User: What chemical problem does this site on thiosulfate sulfurtransferase like domain containing 1 pose for a nanobody?

Expert: The largely helical surface mixes greasy leucine, methionine and alanine with charged and polar groups. A binder has to cover the former without stranding the latter away from water. All structures and binding effects here are computed, not measured.

User: The target sequence is: MLRWQRGWAGAAFLPVARRTMAGAPTVSHPELRSLLAAGRARLFDVRSREEAAAGTIPGALNIPVSELESALQMEPAAFQALYSAEKPKLEDENLVFFCQMGKRGFQATQLARGLGYTGARNYAGAYREWLEKEGQR

The starting nanobody, numbered sequentially, is: QVQLVESGGGLVQPRGSLRLSCAASGFISSLLLVSWYRQAPGKEREMVSTINISDGITNYSDSVKGRFTISRDNAKNTVYLHMNSLKPEDTAVYYCNAFTRRGNPWGQGTQVTVSS

Where does it sit?

Expert: Its CDR3 Phe99 rests against target Glu67, Ser70, Ala71, Met74 and Leu82, while CDR1 Leu33 and CDR2 Asn52 meet target Ala81 and Leu82. This design is the first reference, the best so far, on which each mutant is built.

User: Do Ile53Met, Gly103Ala and Asn104Leu together do anything to binding?

Expert: Yes, they greatly weaken predicted binding. In the reference, CDR2 Ile53 and CDR3 Gly103 have no lasting target contact, and Asn104 only grazes target Ser70. The mutant cannot be placed reliably, and those sparse contacts don't explain why.

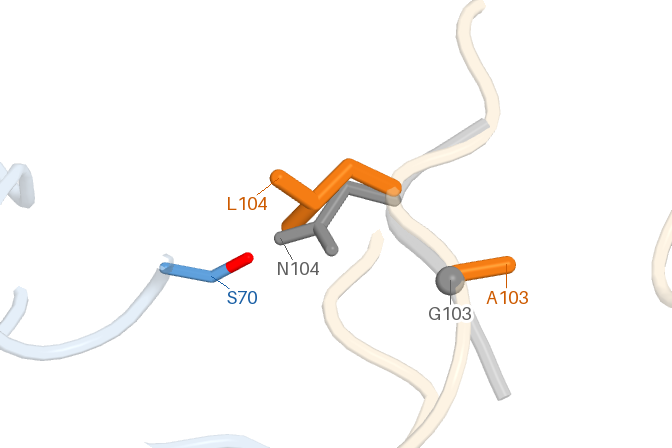
Asn104Leu and Gly103Ala are overlaid on the reference pose near target Ser70, with old side chains gray, new ones orange and target residues blue. Here and below, any dashes link polar atoms that lie close in one sampled model; some don't hold up in repeat predictions, and the text doesn't count them.

User: What's the binding outcome of Leu32Trp with Thr50Asp?

Expert: A large predicted reduction. CDR1 Leu32 normally leans on target Arg49, and CDR2 Thr50 skims target Ala77, Ala78 and Ala81. No dependable pose emerges. Tryptophan may be too bulky, or aspartate may lose its water beside nonpolar alanines.

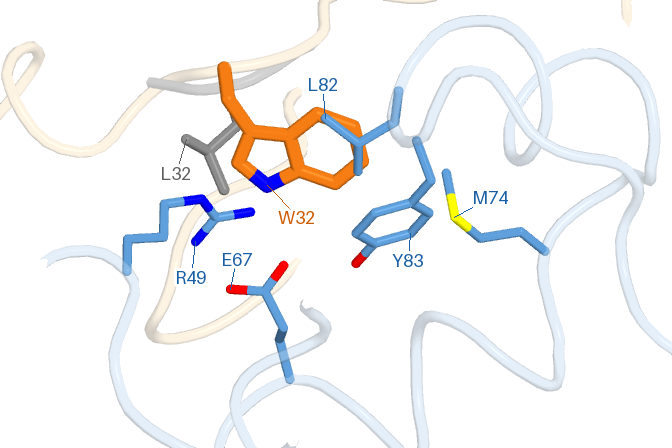
Leu32Trp is overlaid on the reference pose near target Arg49, Glu67 and Leu82.

User: Will Phe99Val and Arg101Pro let the binder engage more strongly?

Expert: Yes, far more strongly in the prediction, making this the reference. Val99 keeps only target Met74 and Leu82 from phenylalanine's contacts. Pro101 lies against target Glu67 and removes a positive charge near target Arg49, plausibly relieving repulsion.

The pose shifts too. Binder Leu32 moves from target Arg49 to Leu82, and binder Thr100 and Asn104 gain hydrogen bonds to target Ser70. Binder Met47 leaves target Glu75, and binder Asn52 loses its bond to target Ala81. Neither edit can be credited alone.

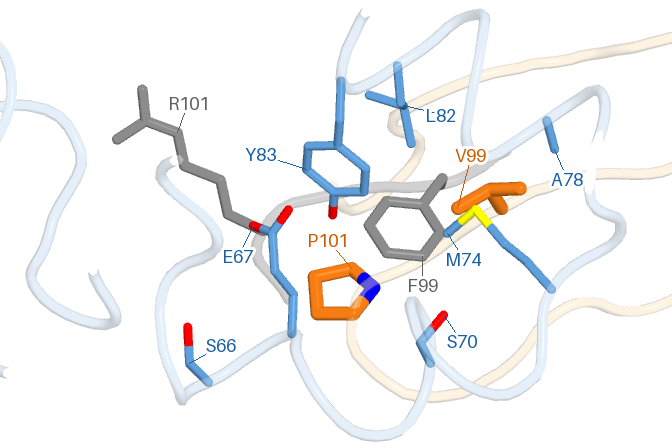
Phe99Val and Arg101Pro are shown with target Glu67, Ser70, Met74 and Leu82.

User: Does Thr100Asn outperform the new reference?

Expert: No, they are predicted to perform alike, so threonine stays. This CDR3 position hydrogen-bonds to target Ser70 through its backbone, which either residue can supply.

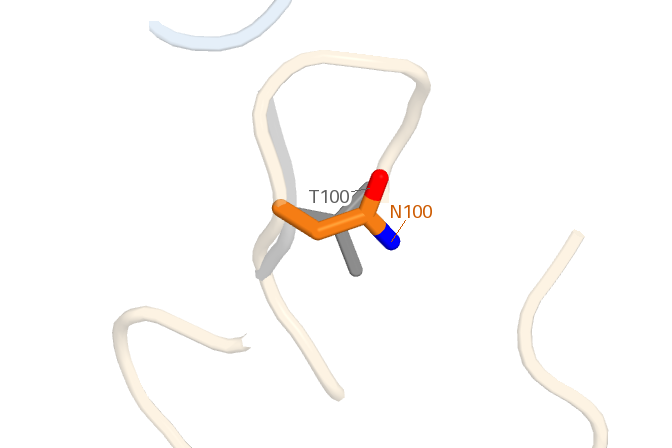
Thr100Asn is shown with no target residue close enough to draw.

User: If Leu32Phe, Pro101Ala and Arg102Leu were made, would binding suffer?

Expert: Yes, predicted binding would suffer badly. Phe32 adds target Glu67 to its Leu82 contact, but Ala101 merely brushes target Ser66, Glu67 and Ser70. Binder position 102 hardly reaches target Ser70 either way. Losing proline's packing and rigidity may contribute.

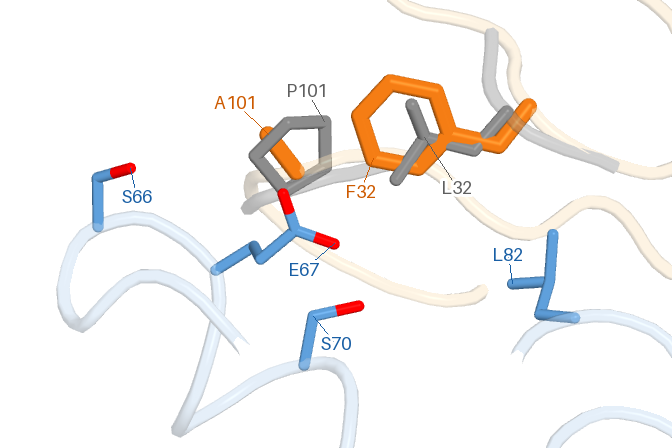
Pro101Ala and Leu32Phe are shown with target Ser66, Glu67, Ser70 and Leu82.

User: Do Leu32Trp, Pro101Glu and Asn104Tyr change binding at all?

Expert: Yes, the model has them weakening it sharply, with no trustworthy pose. They replace Leu32 on target Leu82, Pro101 on target Glu67, and Asn104, which bonds to target Ser70 and touches Met74. Repulsion between glutamates or crowding by the rings could be responsible.

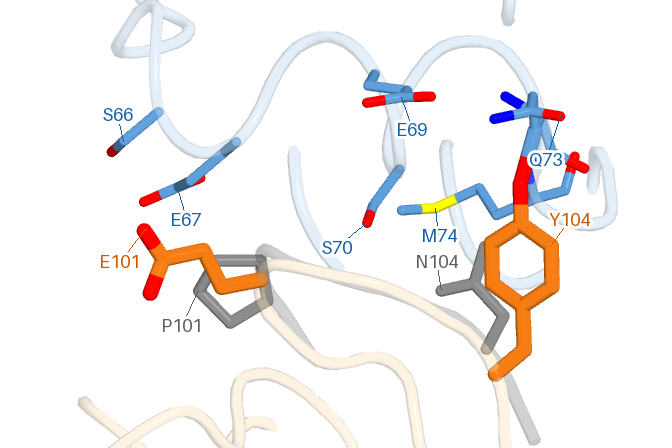
Asn104Tyr and Pro101Glu are shown with target Glu67, Ser70, Gln73 and Met74.

User: What comes of pairing Leu33Trp with Asn52Arg?

Expert: A steep reduction in computed binding. In the reference, Leu33 nestles against target Ala78, Ala81 and Leu82, while Asn52 just reaches the last two. The mutant's placement is uncertain. Tryptophan may overfill leucine's space, though the edits aren't separated.

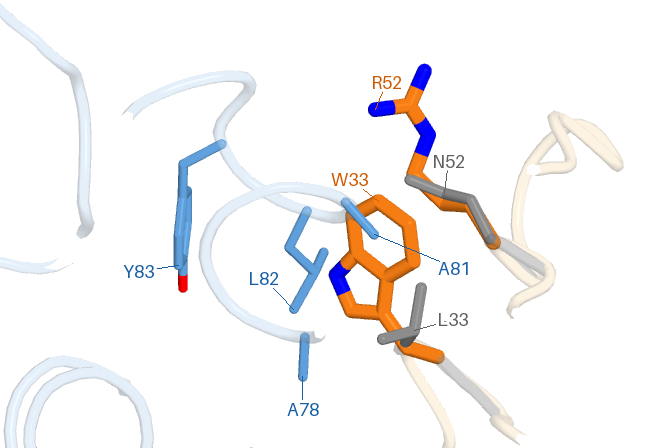
Leu33Trp and Asn52Arg are overlaid on the reference pose beside target Ala78, Ala81 and Leu82.

User: Will Asn104Leu alone make the binder engage more strongly?

Expert: Yes, more strongly by prediction, and it becomes the reference. Leucine gives up asparagine's hydrogen bonds to target Ser70 but packs across target Ser70, Gln73 and Met74. Binder Leu32 also gains target Glu67, and the Pro101 backbone bonds to target Ser70. Nonpolar coverage here seems worth more than the lost bonds. The earlier mutant containing this edit had different partners and a different CDR3.

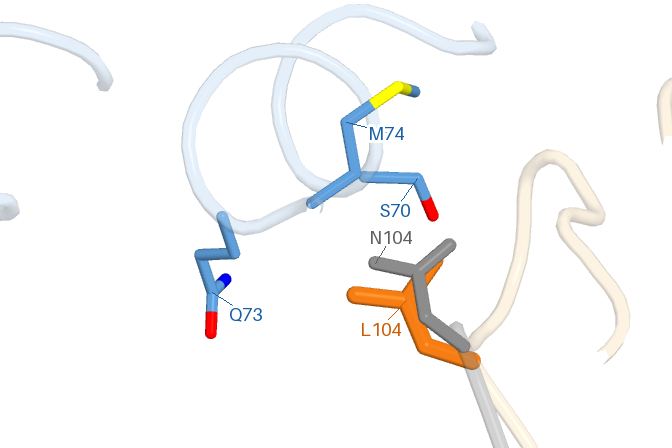
Asn104Leu is shown against target Ser70, Gln73 and Met74.

User: Does the Pro101Leu, Gly103Val mutant outperform that?

Expert: No, it is predicted to underperform. Leu101 preserves proline's contacts with target Glu67 and Ser70, but Val103 loses glycine's backbone bond to that serine. Binder Leu33 and Val99 gain packing on target Leu82, evidently without compensating. The loop may need proline's constraint or glycine's freedom to turn.

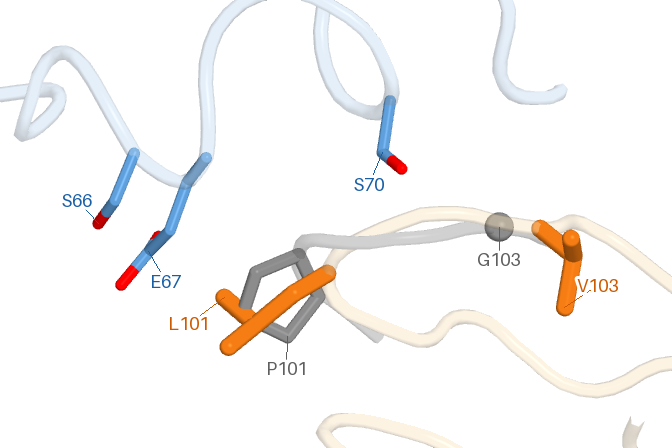
Pro101Leu and Gly103Val are shown near target Ser66, Glu67 and Ser70.

User: Would binding suffer with Leu31Ile, Asn52Arg and Arg102Gly?

Expert: No, predicted binding would improve, and all three enter the reference. Unlike the glancing asparagine, Arg52 lies along target Leu82 and hydrogen-bonds to its backbone. Binder Leu33 gains contact with that leucine too. CDR1 position 31 still has no stable contact, and position 102 still grazes target Ser70. Arginine's reach is a plausible cause, though not isolated, which would point to Trp33 as the trouble in the earlier pairing.

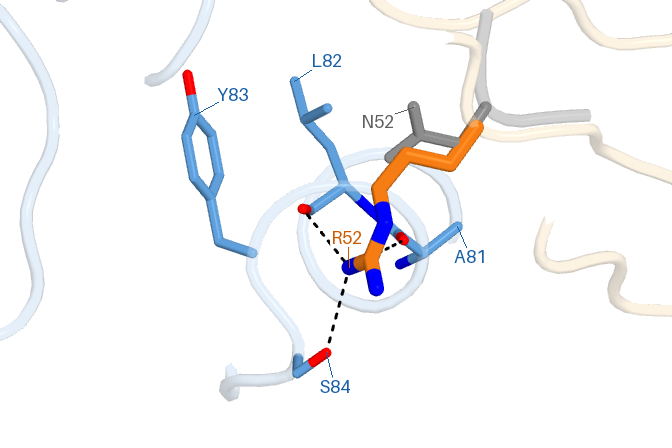
Asn52Arg is shown beside target Ala81, Leu82, Tyr83 and Ser84.

User: Does Gly102Asn do anything to binding?

Expert: Not really, it's predicted to be neutral, and glycine stays. Both residues only skim target Ser70, suggesting this side chain contributes little.

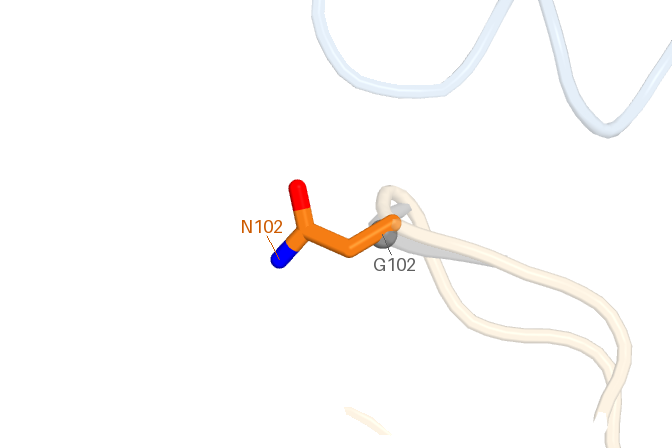
Gly102Asn is shown with no target residue near enough to appear.

User: What's the outcome of Arg52Gln, Pro101Gly and Leu104Asn?

Expert: A large reduction in modelled binding. Gln52 bonds to the backbone of target Ala81 instead of holding Leu82, Gly101 loses its grip on target Glu67 and Ser70, and Asn104 recovers bonds to target Ser70 but leaves Gln73. Binder Leu32 loses target Glu67 and Leu82, and binder Leu33 loses target Ala81. Binder Val99 gains target Leu82 and Trp106 gains target Glu75, apparently too little to offset the lost packing.

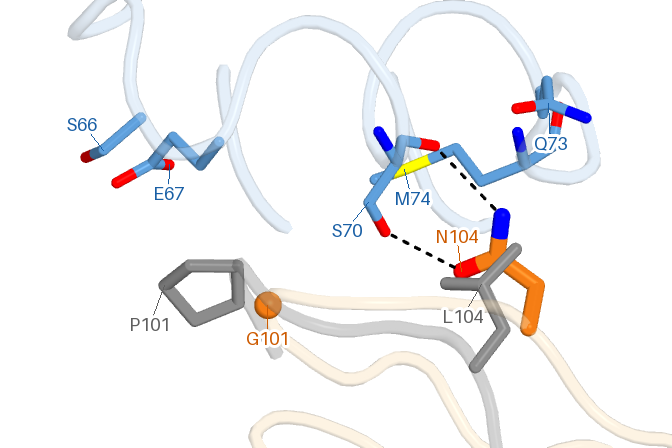
Leu104Asn and Pro101Gly are shown with target Glu67, Ser70, Gln73 and Met74.

User: Will Arg52Asp with Asn59Thr strengthen engagement?

Expert: No, the binder is expected to engage far less strongly. Asp52 scarcely reaches target Leu82, while binder position 59 stays marginal at target Ala81. Aspartate is short and, unlike arginine, cannot donate a hydrogen bond to a backbone carbonyl, which may explain the loss.

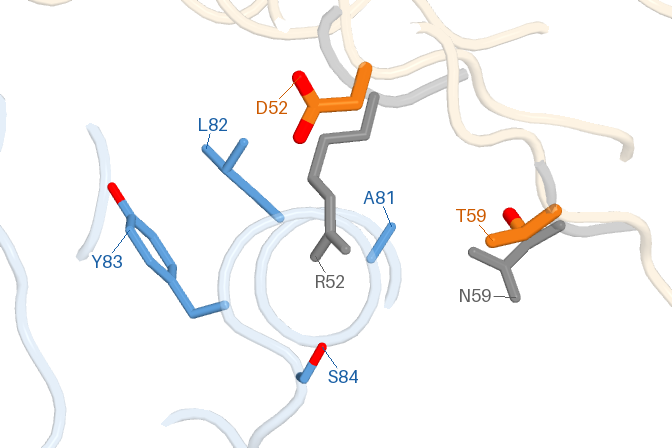
Arg52Asp and Asn59Thr are shown near target Ala81, Leu82 and Ser84.

User: Does Leu32Ile outperform the reference?

Expert: No, it underperforms in the prediction. Both isomers pack against target Glu67 and Leu82, so the contacts don't explain it. Branching nearer the backbone may fit less well.

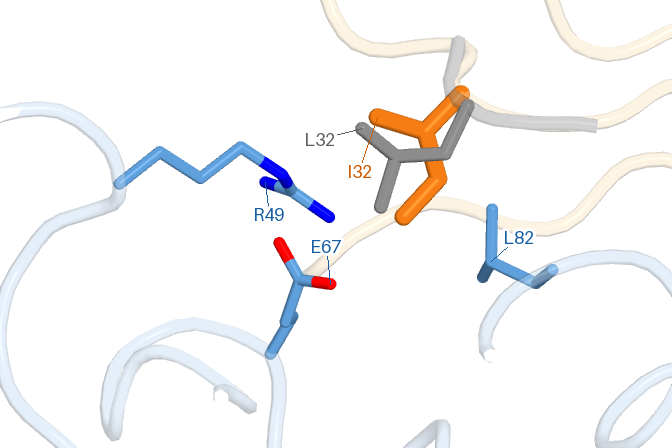
Leu32Ile is shown with target Arg49, Glu67 and Leu82.

User: If Gly103Glu and Leu104Trp were made, would binding suffer?

Expert: Yes, predicted binding would suffer greatly. Trp104 retains target Ser70 and Gln73 but loses Met74, and Glu103, like glycine in this reference, hardly meets target Ser70. The ring may fit poorly, or the loop may miss its glycine.

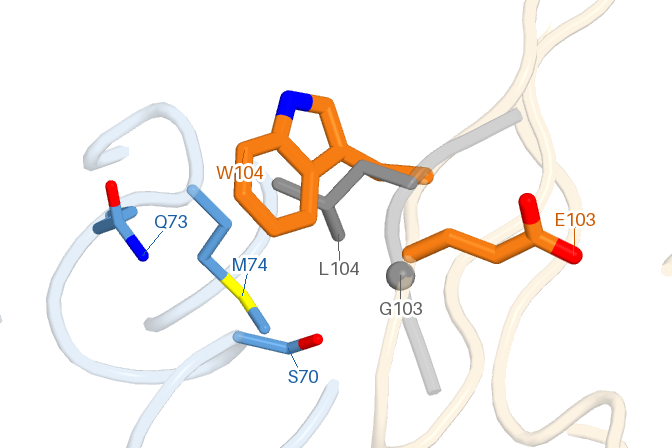
Leu104Trp and Gly103Glu are shown with target Ser70, Gln73 and Met74.

User: Which design is best overall?

Expert: The one carrying Leu31Ile, Asn52Arg, Phe99Val, Arg101Pro, Arg102Gly and Asn104Leu. It has a confidently modelled interface and far better predicted binding than the start.

Its sequence is: QVQLVESGGGLVQPRGSLRLSCAASGFISSILLVSWYRQAPGKEREMVSTIRISDGITNYSDSVKGRFTISRDNAKNTVYLHMNSLKPEDTAVYYCNAVTPGGLPWGQGTQVTVSS

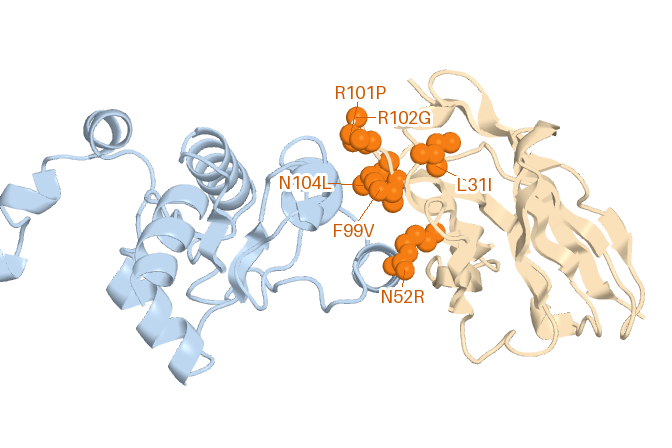
The final complex shows the target in pale blue, the binder in pale orange and the changed side chains as orange spheres.

User: So what does this target want?

Expert: The predictions favor modest aliphatic side chains: binder Leu32 and Leu33 around target Leu82, Val99 on target Met74, and Leu104 across target Ser70, Gln73 and Met74. They favor Pro101 against target Glu67, with the backbone of binder positions 100 and 101 bonding to target Ser70, and a long hydrogen-bond donor, Arg52, at target Leu82. Binder Tyr37, Met47 and Thr50 complete the interface on target Glu75, Ala77 and Ala81, respectively.

Binder positions 100 and 102 tolerate asparagine, but even isoleucine at 32 costs predicted binding. Mutants with aromatics at 32, 33 or 104, acids at 50, 52 or 101, or replacements for Pro101 or Gly103 all fare worse. Those edits always come in combination, so the predictions favor avoiding them without establishing each one's individual cost.